A tryptophan on a β-strand, with loops and charged side chains nearby, marked the binding site on this target, a DUF3558 domain-containing protein from Nocardia. The binder was a nanobody, numbered here sequentially along its chain. Nothing was measured: every structure was a prediction, and every statement about binding was inferred from those structures.

Target sequence: MRTAVGAVVVAAVVSGCGGGESGSAQPTTTTRDLEKIIVFNVCSELGDDALLEAGLDPATKRVLTDPPTGVSTWRVCNWKSLDNRYGVGSQRVDVFSTSHTLAETRVKESVTDLRDTTVGNRPGLIFREKNDPEACYVAFEAEQGMFEVAATWLSDEDNRTGDQCDLAAQYAAALEPNLPK

Starting nanobody: EVQLVESGGGLVEAGGSLRLSCVASGLTFSIYNMAWFRQVPGQEREFVSHIDGEDGSTYYADSVKGRFTISRDNAKNAMYLQMNELKPDDTAVYYCAAAKDKDPAVHISRIYDFWGQGTQVTVSS

This is the structural model for those sequences.
Amino acid sequence: MRTAVGAVVVAAVVSGCGGGESGSAQPTTTTRDLEKIIVFNVCSELGDDALLEAGLDPATKRVLTDPPTGVSTWRVCNWKSLDNRYGVGSQRVDVFSTSHTLAETRVKESVTDLRDTTVGNRPGLIFREKNDPEACYVAFEAEQGMFEVAATWLSDEDNRTGDQCDLAAQYAAALEPNLPK
Amino acid sequence: EVQLVESGGGLVEAGGSLRLSCVASGLTFSIYNMAWFRQVPGQEREFVSHIDGEDGSTYYADSVKGRFTISRDNAKNAMYLQMNELKPDDTAVYYCAAAKDKDPAVHISRIYDFWGQGTQVTVSS
């Protein structure tokens, strides 16, 4: 579990960029090859018992994207909340599995109201998105990159009380034990 | 700095046509997923169409297929959306979007890193 993701440190003083591993004592910039990262398939690998435990109805699964193989950097599904979970109106909960990172999320133009959090023992972020103004997102670290959980009122929900960011955090915390580290 | 600027929106009668433009600066079109999305106030942004800057392959939402045509001009770093047979349901703010990494999930708004300011399209009945 000792996955070290190389941070950027370059002593670019010399033209000495010989072949590959010259200067092994120097830190090297590591570029992630997104095409080689296996993105966990939340649409098929997140089992019914994990969903039910989190308060989600497995029968309502909707696949937004789940390419069968290859270079996908996002796999996304959503479910409806079970009625009255957490004492609030019903939610659509989106789960994003991705090789993109928290660092990339911090700089996205559409991300607003961003703050740090922790999901289980994982570093995470809470934020809003201009693209879906009624949703709140909770993202958290994984070896592959990250997972995100978003909570959005169902379009016909009249009881829109409660804090969507607190709800997203509750769903993220409930799902996190069943998502890869 | 990446900037995306939309133009060409307006008021049009049902059955009419409009052509939207998106001009990009600060990015190399051919290495980005480029897309059009649209948004009705208080709703999630809805995917409209995508074009690959490098190979020109296209993808359309079912609701616009056959009526809308996406195209590009890599020399001007621009893309276009020709909208024909417009319906009142097409009324929305239309956004140009770009994603840094190519991904087959071109219809997911969360993958896009850069967005324009939007241009209003209003279709009267």

The nanobody's CDR3 loop lay across target Trp74, while its framework touched the target loop around Asn131. Each round changed the best design so far, initially this starting sequence, and was compared with it. All replacements were in CDR3 unless noted.

## Round 1: S109D/R110K/Y112N

Binder Ser109 rested against target Asn131, and Tyr112 grazed target Lys108. Arg110 lay among the target's Trp74, Phe96 and Phe127, forming salt bridges with Glu129 and Glu148. Computed binding went down sharply. No reliable pose emerged, so the loss could not be traced to one replacement.

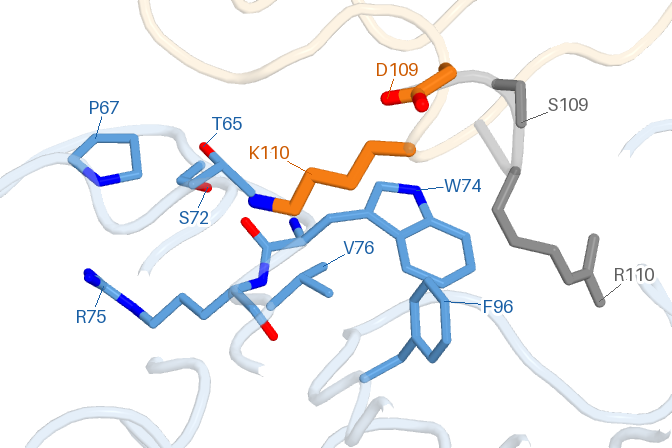
R110K and S109D overlaid on the earlier pose near target Trp74 and Phe96, with old side chains gray, new ones orange and target residues blue. Here and below, any dashes link polar atoms that lie close in one sampled model; the text counts only contacts that most of the models share.

## Round 2: P104A/D113Y/F114H

Binder Pro104 touched target Pro67, Asp113 paired with target Lys108, and Phe114 brushed target Glu109. The set was predicted to be deleterious. Ala104 and His114 gained hydrogen bonds, but Tyr113 merely leaned on the target's Glu104 and Lys108. Losing the salt bridge may have outweighed those gains.

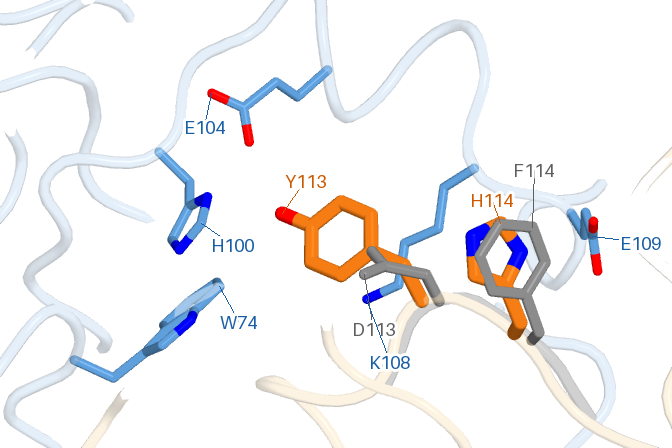
D113Y and F114H with target Glu104, Lys108 and Glu109.

## Round 3: I111M

Binder Ile111 sat against target Trp74. With methionine there, computed binding went down. The ring contact survived, but the pose shifted, suggesting that a longer, more flexible chain fitted less well than a compact, branched one.

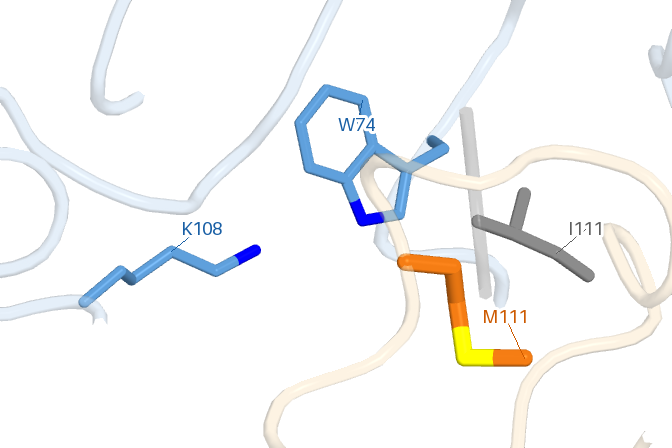
I111M beside target Trp74 and Lys108.

## Round 4: P104R/Y112F/D113E

These replacements involved binder Pro104, against target Pro67, and Tyr112 and Asp113, both at target Lys108. Together they were predicted to be deleterious. The nanobody moved and Arg104 found no lasting partner. Glu113 lost the salt bridge and approached target Glu104, where like charges probably repelled.

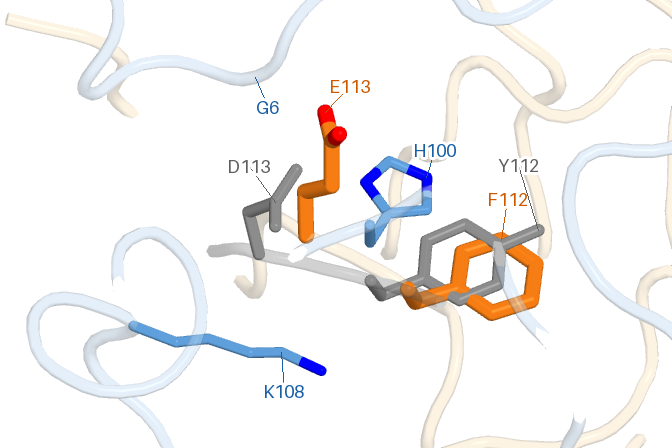
D113E and Y112F near target His100 and Lys108.

## Round 5: D103S/P104A/D113E

Binder Asp103 hydrogen-bonded to target Thr73 and the backbone of Trp74, while Pro104 met target Pro67 and Asp113 paired with target Lys108. Computed binding fell steeply. Ser103 and Glu113 made only faint contact, and the salt bridge from framework Glu44 to target Arg92 disappeared. Several polar links failing together probably explained the drop.

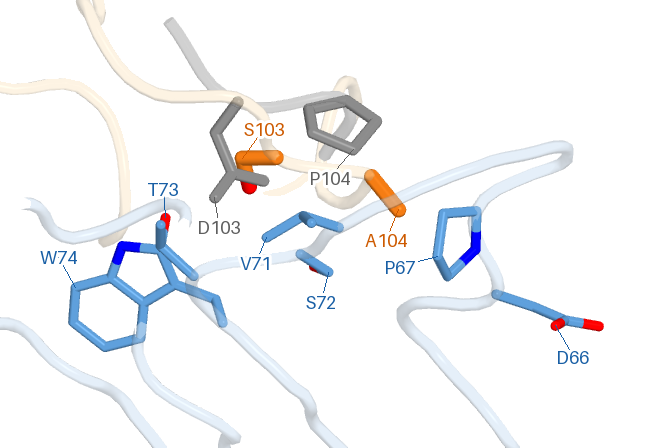
P104A and D103S with target Asp66, Pro67, Ser72 and Trp74.

## Round 6: D103M/Y112F/D113N

Binder Asp103 again gave up its place at target Thr73 and Trp74, as did Tyr112 and Asp113 at target Lys108. The combination was predicted to be strongly deleterious. Met103 reached the tryptophan without hydrogen bonding, and uncharged Asn113 could not form a salt bridge. Either loss may have contributed.

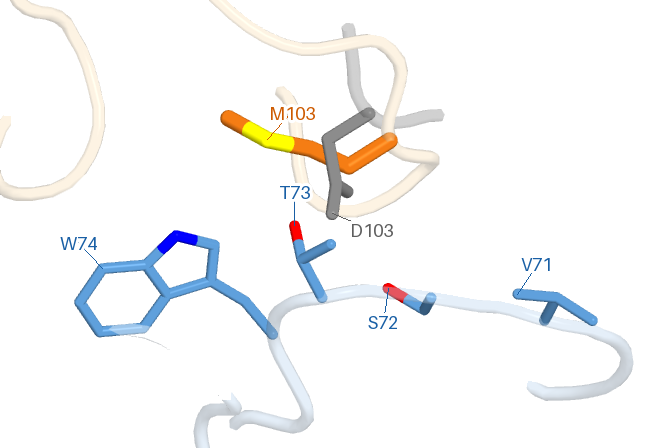
D103M beside target Ser72, Thr73 and Trp74.

## Round 7: A105Y/H107L/I108Y

Binder Ala105, His107 and Ile108 lined the target's Leu64 and Thr65, with the histidine bonding to the backbone. Computed binding went far down. Tyr108 hydrogen-bonded to target Arg92 and Asp94, but the pose shifted and Tyr105 and Leu107 hardly engaged. The added rings may have been too bulky.

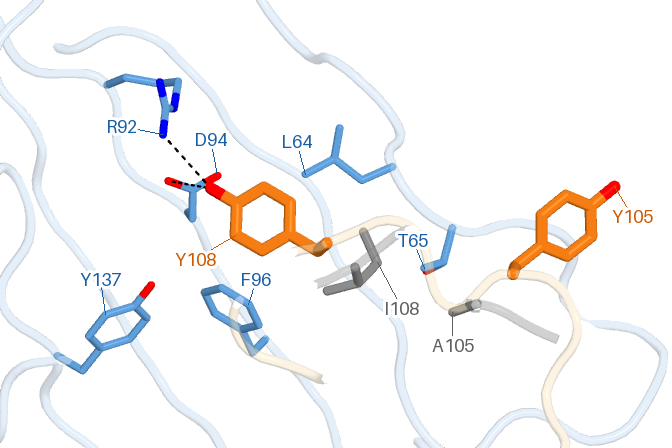
I108Y and A105Y near target Leu64, Thr65, Arg92 and Asp94.

## Round 8: R110T/Y112E/D113V

Binder Arg110 occupied the target's pocket of aromatic rings and glutamates, with Tyr112 and Asp113 next to target Lys108. The change was predicted to be highly deleterious. The model could not place the nanobody with confidence, plausibly because the salt bridges of both Arg110 and Asp113 were gone.

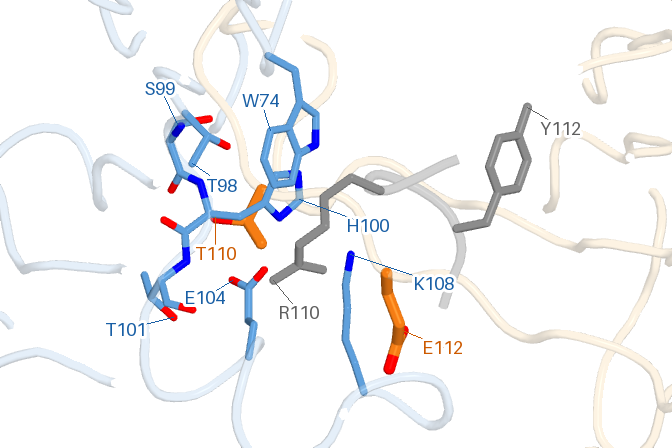
R110T and Y112E overlaid on the earlier pose near target Trp74, Glu104 and Lys108.

## Round 9: D103Y/P104T/A105N

Binder Asp103, Pro104 and Ala105 touched the target's Thr73, Pro67 and Thr65, respectively. Computed binding dropped markedly. In a shifted pose, Tyr103 reached target Glu35 instead of bonding to Thr73 and Trp74, and Thr104 left Pro67. The large ring may have displaced this part of CDR3.

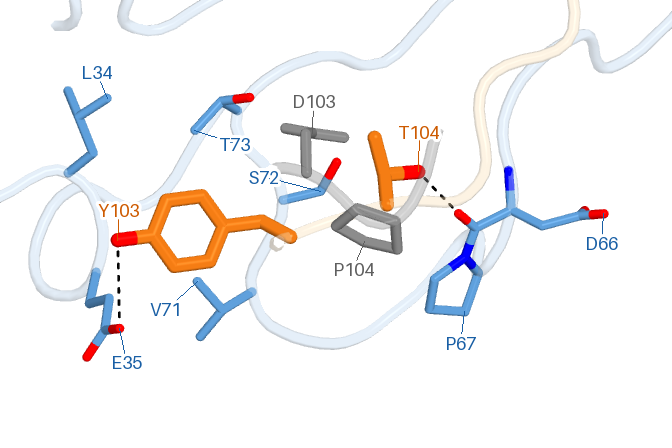
D103Y and P104T with target Glu35, Pro67, Ser72 and Thr73.

## Round 10: R110S

Only binder Arg110 changed, the residue spanning target Trp74, Phe96, Phe127, Glu129 and Glu148. Serine was predicted to be severely deleterious, leaving no dependable pose. This single replacement pointed to arginine as an anchor: its long chain can lie against aromatic rings while its positive tip reaches carboxylates, and serine can do neither.

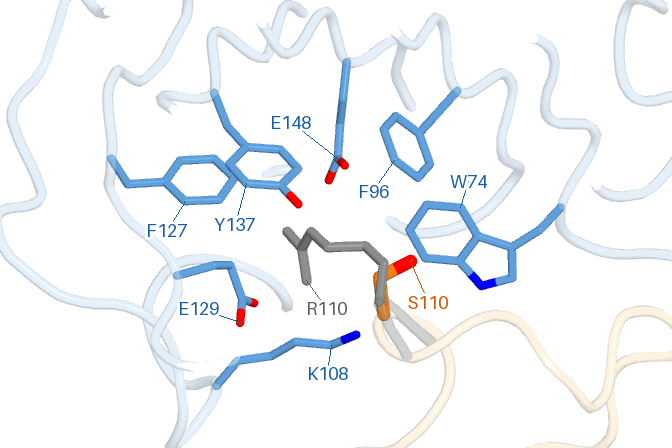
R110S overlaid on the earlier pose among target Trp74, Phe96, Phe127 and Glu148.

## Round 11: D101Y/S109Y/I111R

Binder Asp101 touched the target's Leu34 and His100, Ser109 its Asn131, and Ile111 its Trp74. Computed binding went down heavily. Without a trustworthy structure the cause stayed uncertain, though every new side chain was larger and crowding was possible.

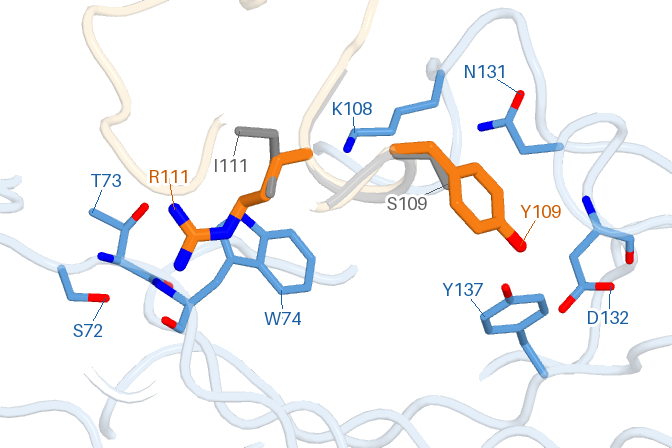
I111R and S109Y overlaid on the earlier pose near target Trp74, Lys108 and Asn131.

## Round 12: D103S/P104N/H107V

Binder Asp103 bonded to the target's Thr73 and Trp74, Pro104 met its Pro67, and His107 bonded to its Leu64 backbone. The trio was predicted to be neutral and was not kept. The pose shifted and Ser103 and Val107 made little contact, but binder Asp101 gained hydrogen bonds to target Thr73 and His100. Asp103 was apparently dispensable in some settings.

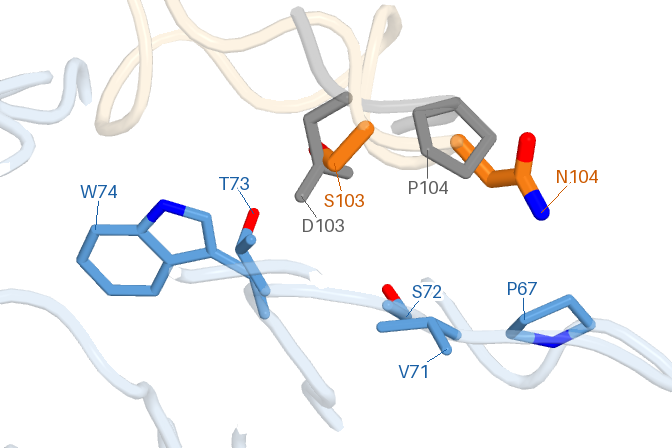
D103S and P104N near target Pro67, Ser72 and Thr73.

## Round 13: I108L/I111R/F114L

Binder Ile108 contacted the target's Leu64 and Thr65, Ile111 its Trp74, and Phe114, lightly, its Glu109. Computed binding plunged, and no credible pose remained. I111R was shared with round 11, hinting that a long, positive side chain was poorly suited here, near target Lys108, though it was never tested alone.

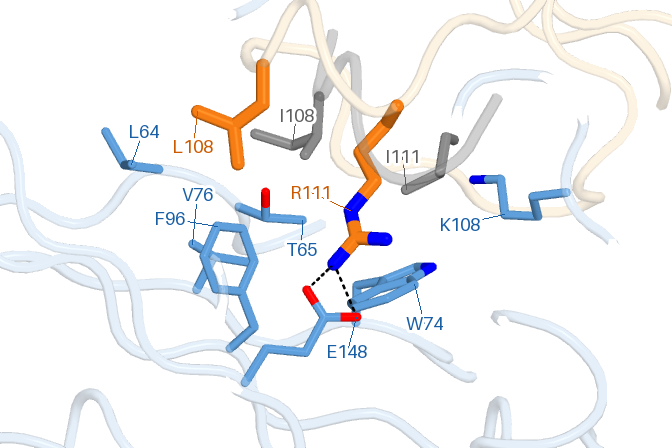
I111R and I108L with target Leu64, Trp74, Phe96 and Lys108.

## Round 14: S109I

Binder Ser109 touched only target Asn131. With isoleucine, computed binding went up, making this the best design so far. Ile109 covered both Asn131 and target Glu129, and neighboring Ile108 reached target Val76. The extra nonpolar surface probably fitted against the carbon portions of those polar side chains. Some framework contacts were lost, evidently at a tolerable cost.

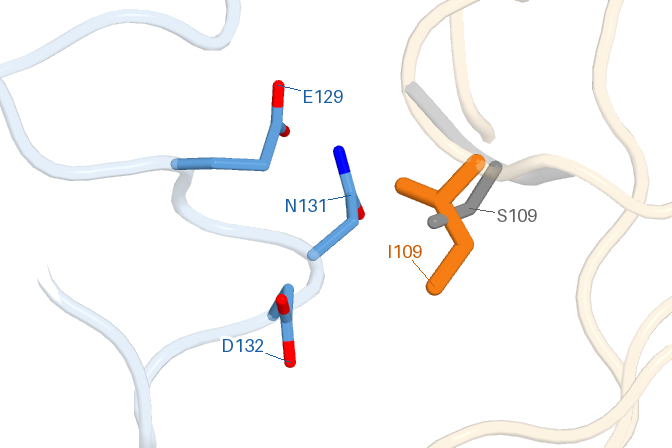
S109I against target Glu129, Asn131 and Asp132.

## Round 15: P104N/H107T/I108V

In the S109I design, binder Pro104 touched the target's Pro67 and Ser72, His107 bonded to its Leu64 backbone, and Ile108 met its Leu64, Thr65 and Val76. The set was predicted to be beneficial and was carried forward. Asn104 hydrogen-bonded to the backbone of target Thr69, and Val108 reached target Phe96, while Thr107 scarcely engaged. Binder Arg110 lost its salt bridge to target Glu129 but gained a hydrogen bond to target Thr105. CDR3 may have settled better overall, with no replacement individually creditable.

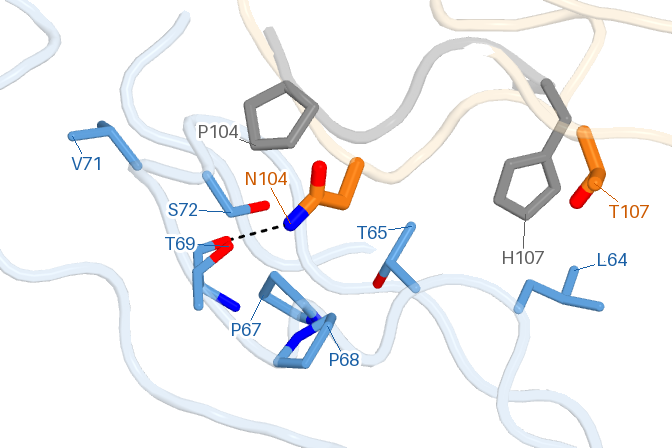
P104N and H107T near target Leu64, Pro67 and Thr69.

## Round 16: G53R/D103S/I111V

Binder Gly53, in CDR2, had no stable partner. Asp103 touched target Ser72 and bonded to Thr73, and Ile111 lay against target Trp74. Computed binding went up, and this became the best design so far. Arg53 formed a salt bridge with target Glu35, while Ser103 and Val111 both contacted Trp74. The new charge pair was a plausible contributor, although it was not isolated.

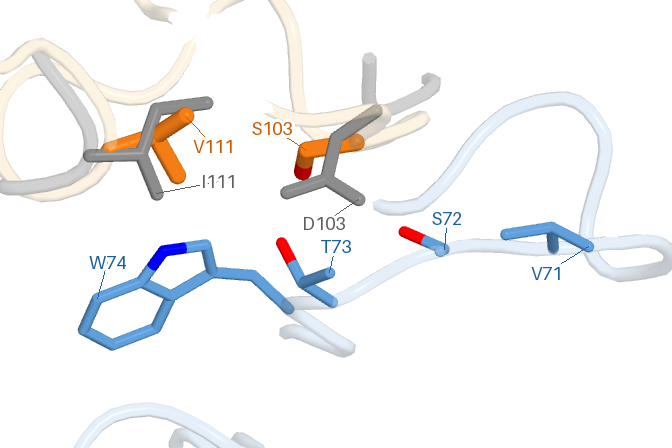
D103S and I111V with target Ser72, Thr73 and Trp74.

## Round 17: D101S/S103T/R110K

Binder Asp101 met the target's Thr73 and His100, Ser103 touched its Trp74, and Arg110 filled the pocket, bonding to its Thr105 and Glu148. These conservative replacements were predicted to be deleterious. Ser101 and Thr103 added hydrogen bonds, and Lys110 kept the aromatic contacts and paired with both pocket glutamates, but lost Thr105. The contacts did not clearly explain the decline, though arginine's flat tip may suit the rings better.

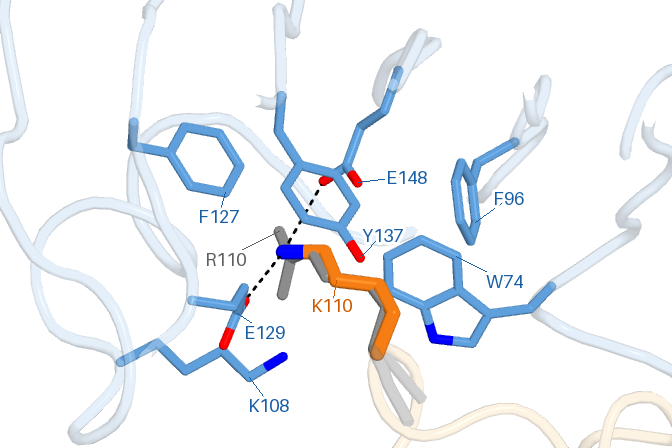
R110K among target Trp74, Phe96, Phe127, Glu129, Tyr137 and Glu148.

## Round 18: K102L/S103Y/I109Y

Binder Lys102 used its backbone to bond with the target's Glu35 and Thr73, Ser103 touched its Trp74, and Ile109 rested on its Asn131 and Asp132. Computed binding went down substantially. Tyr109 bonded to target Tyr137 and Tyr103 to target Glu35, but Leu102 almost disengaged and Asn104 lost hydrogen bonds to the target backbone. As in round 9, tyrosine at 103 may have pushed the loop out of place.

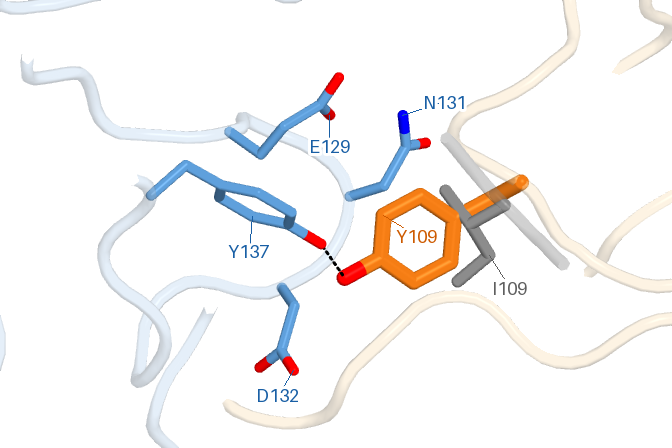
I109Y beside target Glu129, Asn131, Asp132 and Tyr137.

## What the predictions favor

The best design overall came from round 16 and carried G53R/D103S/P104N/H107T/I108V/S109I/I111V. Its modelled interface was confident, and its predicted binding was far better than the starting nanobody's.

Final nanobody: EVQLVESGGGLVEAGGSLRLSCVASGLTFSIYNMAWFRQVPGQEREFVSHIDREDGSTYYADSVKGRFTISRDNAKNAMYLQMNELKPDDTAVYYCAAAKDKSNAVTVIRVYDFWGQGTQVTVSS

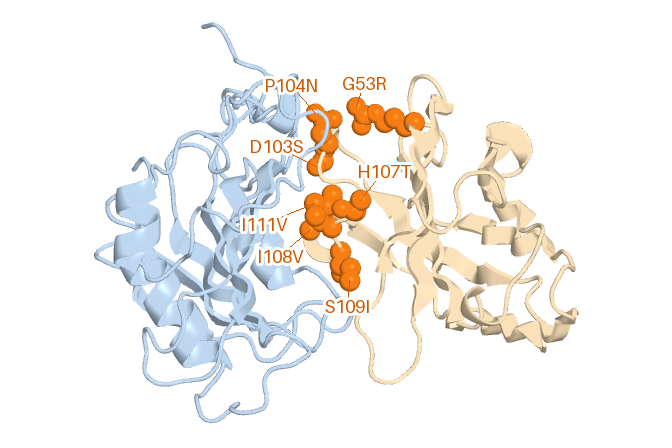
The final complex, with the target pale blue, the binder pale orange and side chains differing from the start as orange spheres.

Above all, the predictions favored arginine at binder position 110, among the target's Trp74, Phe96, Phe127 and Tyr137 and paired with its Glu148. Around it they favored compact, branched, nonpolar side chains: valine at 108 against the target's Leu64, Val76 and Phe96, isoleucine at 109 against its Asn131 and Asp132, and valine or isoleucine at 111 against its Trp74.

Binder positions 101 to 104 held the target's loops largely through hydrogen bonds, with small serine at 103 and asparagine at 104 in the best design. Salt bridges from binder Arg53 to target Glu35 and from binder Glu44 to target Arg92 completed the interface.

The predictions argued against replacing Arg110 or putting long side chains at 111. Designs with bulky residues at 103, tyrosine at 109 or any replacement of Asp113 also fared worse, although those changes were only tested in combination. New hydrogen bonds often appeared in designs whose computed binding fell, so they were worth pursuing only when the rest of CDR3 stayed seated.